# Mutations in a minibinder against the RpiR HTH domain

The target was the HTH rpiR-type domain of the HTH-type transcriptional regulator RpiR from Escherichia coli.

Target sequence: IGLAPYLRMKQEGMTENESRIVEWLLKPGNLSCAPAIKDVAEALAVSEAMIVKVSKLLGFSGFRNLRSALEDYFSQS

Starting binder sequence: NDDADDADGDTPAGQIKFFKKNLKEVKKMFKKYAKAGLLSPAIVKMFETAFANIDKLIKAFEKDPNVTSRQILRGEMALPAVGLLLYEIVKAQ

Backbone model:
């Protein structure tokens, strides 16, 4: 399915900082090296609240569900 | 805890709310393009059917007291497929 292209379409309405977060999430391997939201926040040098905000901008209720969707997407290759 | 919305905001009810919000945005995009004449009648029917099916799915989730976040997430994945297809059709015009 087309999760990654869909998220890139959503990036068109985002600030550069928000878009940077989406790009990091879409790079294979990044999420697997960051098992908790704290690890993602540290890797991106942003707050956990910013990660939650971006998750909601992408149409997910929170980061947990966005991560689950991305993990499923990456596992299909 | 700044992560409280991840814990509580990921409840099935909250997740359905965001699913409905995102569906509404894709429907607005569809209606805009249909009114602009960018979609053939066959394509319009296809999207109307897809949206009706997603609406039925959401109603089923709302009626199910045991629905899980995983089940809702799997249903939500229909929306990226529909939204991307709509975007690509219009982009090709």
């Amino acid at each position: 399915i087309g999760l990654a292209p869909y998220l890139r379409m959503k990036q068109e309405g985002m600030t550069e900082n928000e878009s940077r977060i989406v790009e990091w999430l879409l790079k294979p391997g990044n999420l697997s090296c960051a098992p908790a939201i704290k690890d993602v926040a540290e890797a991106l040098a942003v707050s956990e609240a910013m990660i939650v905000k971006v998750s909601k901008l992408l149409g997910f209720s929170g980061f947990r569900n966005l991560r689950s969707a991305l993990e499923d997407y990456f596992s299909q290759s | 805890n700044d992560d409280a919305d991840d814990a509580d905001g990921d409840t099935p009810a909250g997740q359905i709310k965001f699913f409905k919000k995102n569906l509404k945005e894709v429907k607005k995009m569809f209606k805009k393009y249909a009114k602009a004449g960018l979609l053939s009648p066959a394509i319009v029917k296809m999207f109307e059917t897809a949206f009706a099916n997603i609406d039925k799915l959401i109603k089923a989730f709302e009626k199910d007291p045991n629905v899980t976040s995983r089940q809702i997430l799997r249903g939500e994945m229909a929306l990226p497929a529909v939204g991307l297809l709509l975007y690509e059709i219009v982009k090709a015009q």

All structures and binding outcomes described here were computed predictions, not experimental measurements.

## D5Y and F18K

The variant carrying D5Y in the binder's N-terminal loop and F18K in helix 1 underperformed the starting design in silico. Neither design could be placed reliably on the target, so contacts offered no explanation. The starting design remained the running best.

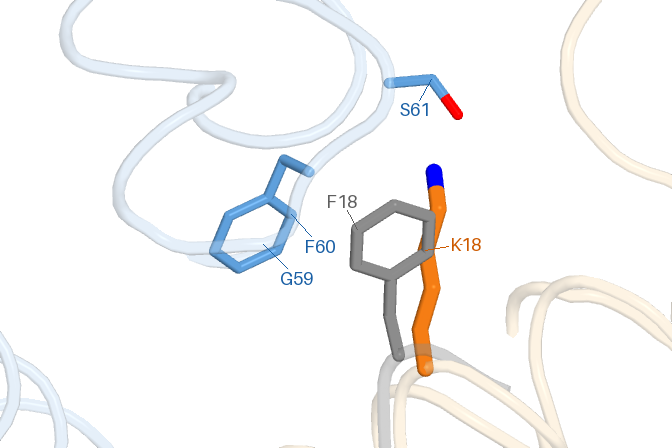
F18K near target Gly59, Phe60 and Ser61 (blue), with the old side chain in gray, the new one in orange and the old binder overlaid on the new pose. Each close-up shows one of several predicted models, with close polar atoms joined by dashes; the text follows the consensus of the predictions, so the two can differ.

## S69D, G83H and Q93N

With S69D and G83H in helix 3 and Q93N at the C-terminus, the binder was predicted to bind much more tightly and became the running best. A well-defined pose emerged, in which Asp69 formed a salt bridge with target Arg64 and His83 rested against target Tyr6 and Met9, supplying a ring where glycine had no side chain. Asn93 made no lasting contact. The individual contributions were not separated.

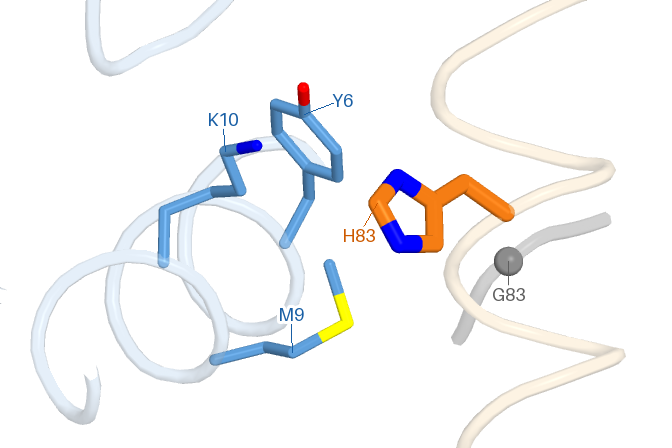
G83H beside target Tyr6, Met9 and Lys10.

## H83L and Y87F

The helix 3 mutations H83L and Y87F left predicted affinity about level with the running best and were not kept. Leu83 retained the contacts with target Tyr6 and Met9. Phe87, lacking tyrosine's hydroxyl, lost the hydrogen bond to target Glu12, along with the packing against that residue and Met9. The pose shifted, and new hydrogen bonds from binder Asp10 to target Ser61 and Gly62 may have compensated.

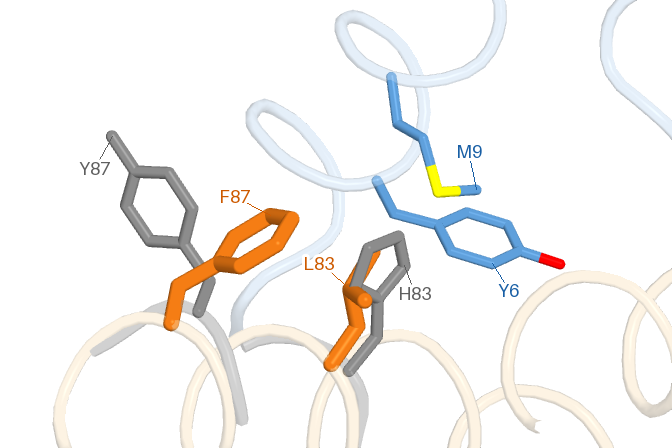
H83L and Y87F near target Tyr6 and Met9, with the old binder overlaid on the new pose.

## D6W, Q15L and F18W

Combining D6W in the loop with Q15L and F18W in helix 1 was predicted to weaken binding greatly, and the variant was discarded. Previously, Asp6 had paired with target Lys56, Gln15 had hydrogen-bonded to target Asn65, and Phe18 had covered target Lys56 and Gly59 through Ser61. No reliable pose remained. Lost polar contacts, added bulk or both could have been responsible.

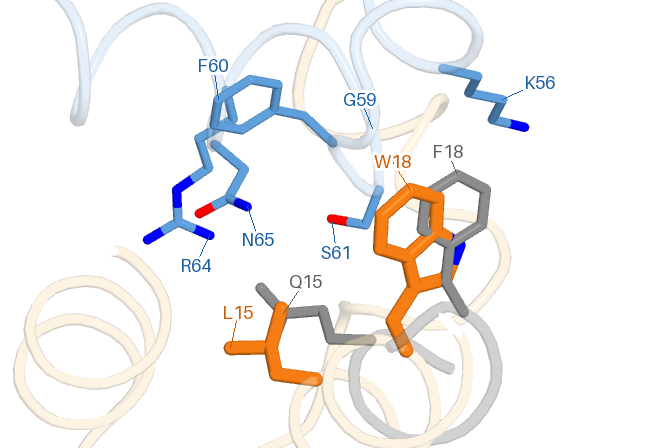
F18W and Q15L with target Lys56, Gly59, Phe60, Ser61, Arg64 and Asn65.

## D3T and F18Q

D3T and F18Q together made little difference in silico and were not adopted. In the loop, Asp3 had only grazed target Ile37, whereas Thr3 lay against target Glu48 and Val52. Gln18 kept contact with target Phe60 and Ser61 but no longer reached Lys56 or Gly59. New contacts at the binder's N-terminus possibly offset this loss.

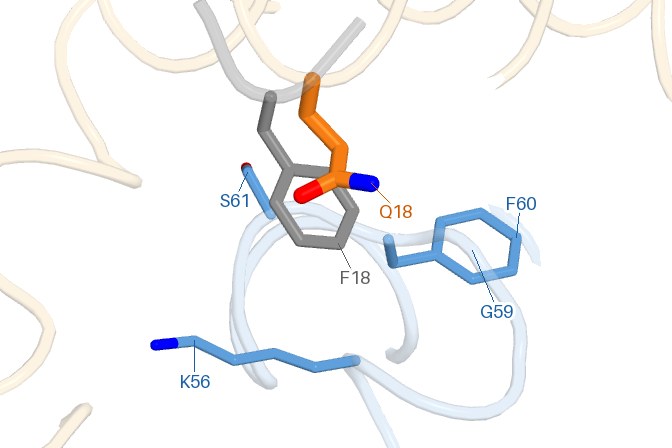
F18Q with target Lys56, Gly59, Phe60 and Ser61.

## D8E

The loop mutation D8E was expected to enhance affinity and was carried forward. Asp8 had lacked a stable partner, while Glu8 formed a salt bridge with target Lys56, plausibly because its extra methylene extended the reach of the charge. Binder Asp2 also gained a backbone hydrogen bond with target Ile37, and Gln15 exchanged its bond to target Asn65 for contact with Ser61.

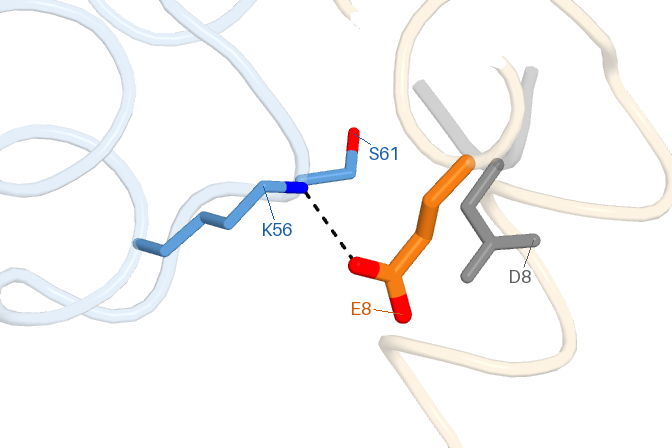
D8E near target Lys56 and Ser61.

## Q15M

Predicted affinity was lower with Q15M, so glutamine stayed. Gln15 had lain against target Ser61, whereas Met15 met target Asn65, and the binder's loop lost hydrogen bonds to target Ile37 and Arg64. A nonpolar side chain may be a poor match for this polar patch.

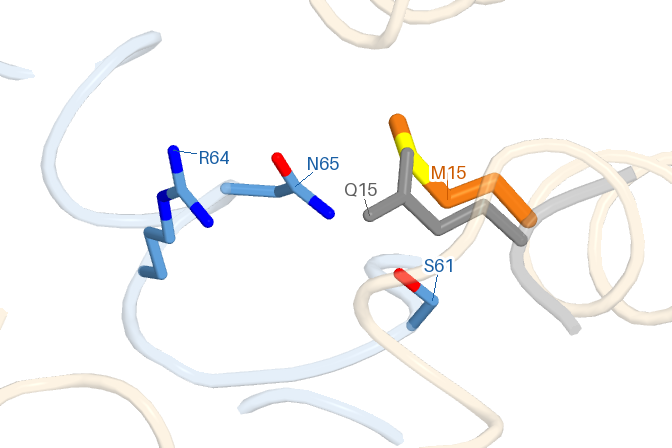
Q15M with target Ser61, Arg64 and Asn65.

## D5E

D5E performed on par with the running best in silico and was not retained. Like Asp5, Glu5 hydrogen-bonded to the backbone of target Phe63 and Arg64, as suits another carboxylate. It added packing against target Val52 and Phe63, while contacts elsewhere were both gained and lost.

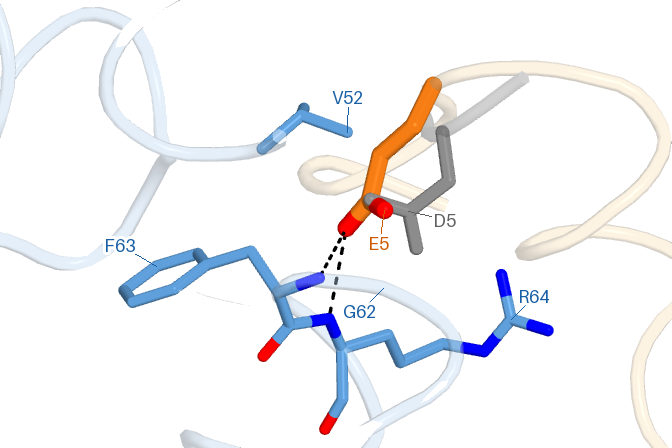
D5E with target Val52, Gly62, Phe63 and Arg64.

## D69S and P80M

D69S and P80M, both in helix 3, were predicted to strengthen binding and gave the new running best. Asp69 had by then only brushed target Arg64, and the restored serine was similarly marginal at target Asn65. Pro80 had contacted target Tyr6 alone, whereas Met80 spanned Tyr6 and Phe60. Better aromatic packing and removal of a helical proline were plausible causes, although neither mutation was tested alone.

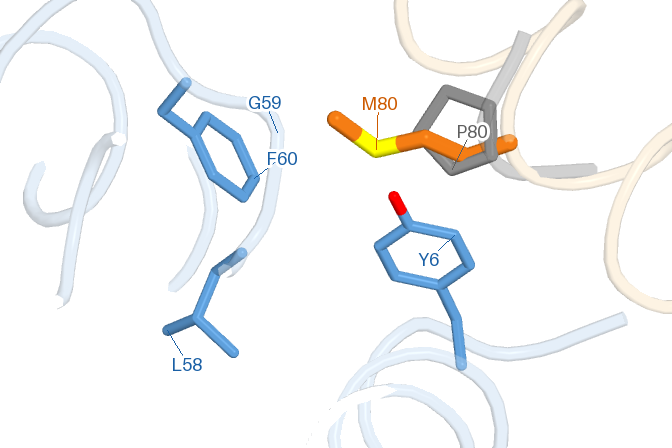
P80M with target Tyr6, Leu58, Gly59 and Phe60.

## Q15I

The Q15I variant was predicted to bind more weakly and was set aside. Ile15 touched target Ser61 as glutamine had, but binder Gly9 lost its hydrogen bond to that serine, and binder Arg70 lost its salt bridge with target Asp72. Other salt bridges formed, apparently without compensating. The result again suggested a preference for a polar side chain at position 15.

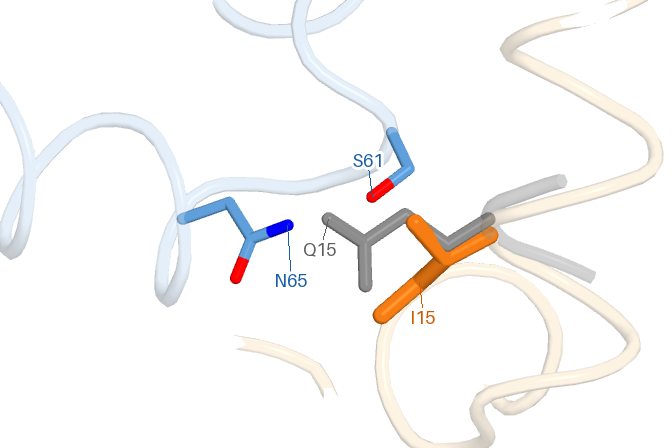
Q15I near target Ser61 and Asn65.

## Q15I and E76Q

Pairing Q15I with E76Q in helix 3 was expected to reduce affinity, and neither was kept. Ile15 only skimmed target Ser61 and Asn65. Gln76, whose amide can donate a hydrogen bond, bonded to the backbone of target Gly59, which Glu76 had scarcely reached. Since Q15I had underperformed alone, the loss could not be assigned to E76Q.

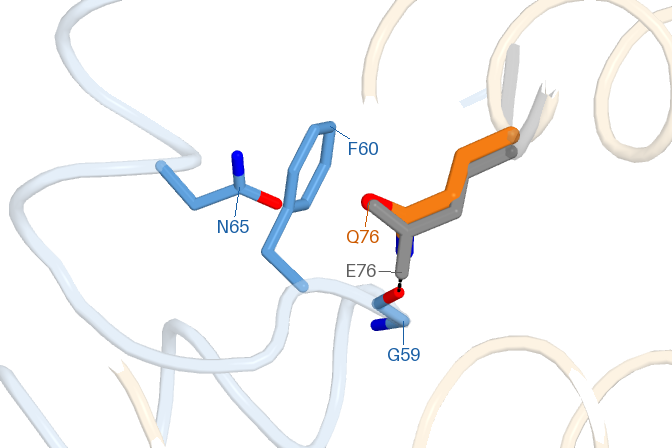
E76Q with target Gly59, Phe60 and Asn65.

## L84S

L84S in helix 3 underperformed the running best in silico and was dropped. Leu84 had covered target Pro5, Tyr6 and Met9, but Ser84 reached only Tyr6. The small, polar serine probably left this hydrophobic patch less well buried.

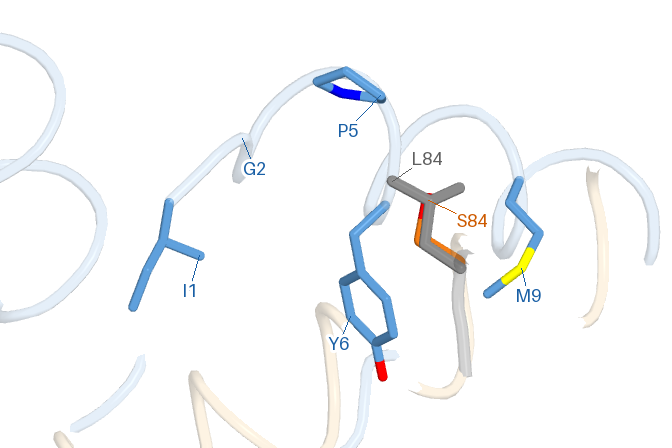
L84S with target Ile1, Gly2, Pro5, Tyr6 and Met9.

## D3T

D3T alone left predicted affinity essentially unchanged and was not adopted. In the running best, Asp3 hydrogen-bonded to the backbone of target Ile37 and formed a salt bridge with target Arg67, whereas Thr3 had no persistent contact. Binder Asp5 replaced Asp6 as the partner of target Lys56, suggesting that the acidic loop could rearrange at little cost.

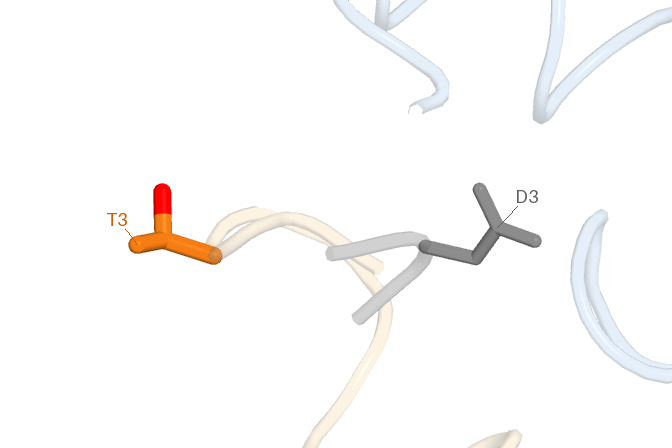
D3T with the old binder overlaid on the new pose and no target residue near enough to show.

## Q15I and M80F

Predicted affinity fell with Q15I and M80F, and the running best stood. Phe80 kept methionine's contacts with target Tyr6 and Phe60 and added Gly59, while Ile15 had only glancing contact with target Ser61 and Asn65. Q15I could have accounted for the decline, leaving the value of phenylalanine unresolved.

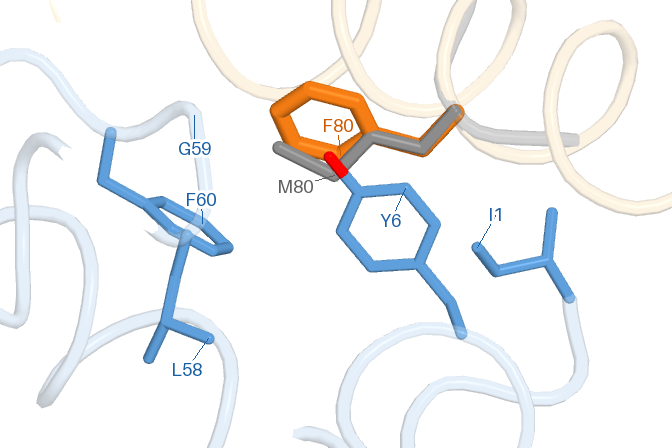
M80F with target Ile1, Tyr6, Leu58, Gly59 and Phe60.

## D3W and D5N

The loop mutations D3W and D5N were roughly neutral in silico and were not kept. Of Asp3's several contacts, Trp3 retained only packing against target Arg64, and Asn5 lost the contact with target Val52. Binder Asn1 and Asp2 took over hydrogen bonding to the backbone of target Ile37, again consistent with an adaptable loop.

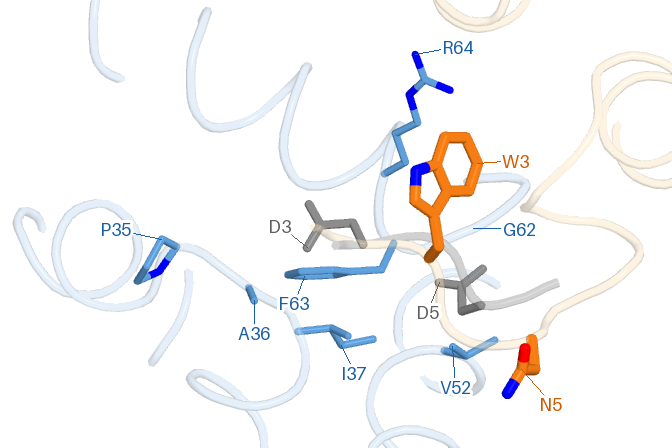
D3W and D5N with target Pro35, Ala36, Ile37, Val52, Gly62, Phe63 and Arg64.

## N1S, F18Q and M80H

The variant with N1S, F18Q and M80H was predicted to bind about as tightly as the running best and did not replace it. Residue 1 moved from target Arg64 to Pro35 and Ala36. Of Phe18's target partners, Gln18 kept only Ser61. His80 preserved the packing against target Tyr6 and Phe60 and added hydrogen bonds to Tyr6 and the Gly59 backbone. These gains and losses may have balanced.

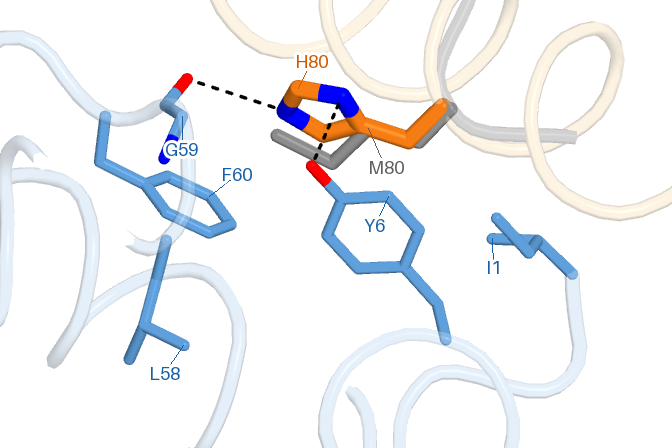
M80H with target Ile1, Tyr6, Leu58, Gly59 and Phe60.

## G9T, M80L and Y87R

G9T, M80L and Y87R together were predicted to weaken binding sharply and were rejected. The contacts did not explain the drop. In the loop, Thr9 hydrogen-bonded to target Ser61, as the Gly9 backbone had, and Leu80 kept methionine's partners. Arg87 still touched target Met9 and replaced tyrosine's hydrogen bond to target Glu12 with a salt bridge.

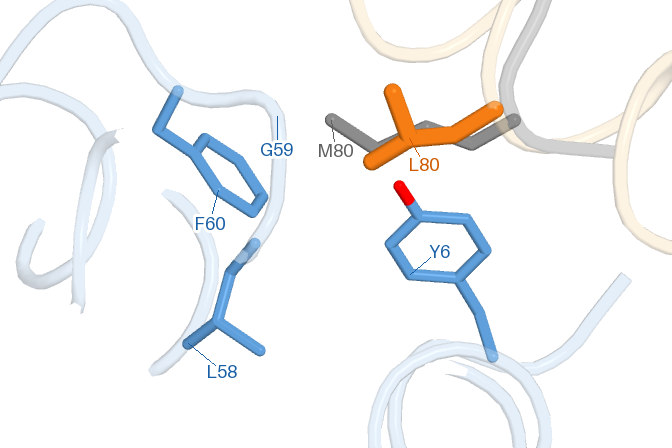
M80L with target Tyr6, Leu58, Gly59 and Phe60.

## Overall best design

The best design differed from the start by D8E, P80M, G83H and Q93N, position 69 having returned to serine. It was predicted to bind much more tightly than the starting design, through a confidently modelled interface.

Final binder sequence: NDDADDAEGDTPAGQIKFFKKNLKEVKKMFKKYAKAGLLSPAIVKMFETAFANIDKLIKAFEKDPNVTSRQILRGEMALMAVHLLLYEIVKAN

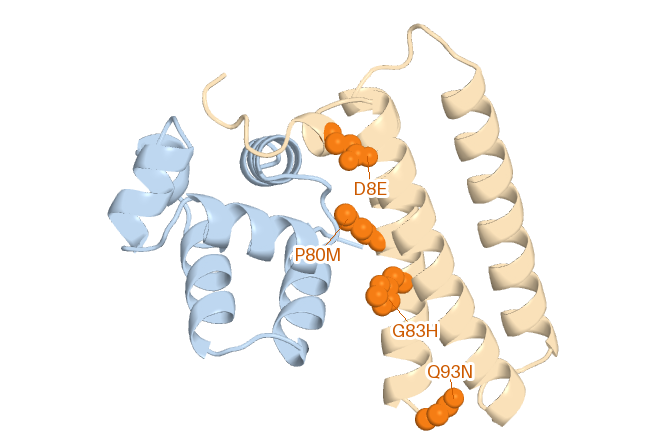
The whole final complex, with the target in pale blue, the binder in pale orange and side chains that differ from the start as orange spheres.

## What the predictions favored

The predictions favored a helix 3 face that covered the hydrophobic surface of target Pro5, Tyr6, Met9 and Phe60. This meant leucine at binder position 84, histidine or possibly leucine at 83, and methionine or possibly histidine at 80. Binder Leu73 and Met77 extended the face over target Phe60 and Ala69. At its ends, Tyr87 hydrogen-bonded to target Glu12 and Arg70 paired with target Asp72.

In helix 1, the preferred residue beside target Ser61 was the polar Gln15. Phe18 covered target Lys56 and the Gly59 to Ser61 loop, although glutamine was tolerated in combinations, and Asn22 bonded to the backbone of target Gly59. The binder's acidic loop complemented target Lys56 and Arg67, but its pairings appeared interchangeable: Asp6, rather than Glu8, held Lys56 in the final model.

The predictions argued most directly against nonpolar replacements for Gln15 and a small polar residue at position 84. The combinations D6W/Q15L/F18W and G9T/M80L/Y87R were strongly disfavored, though neither loss could be traced to a single mutation.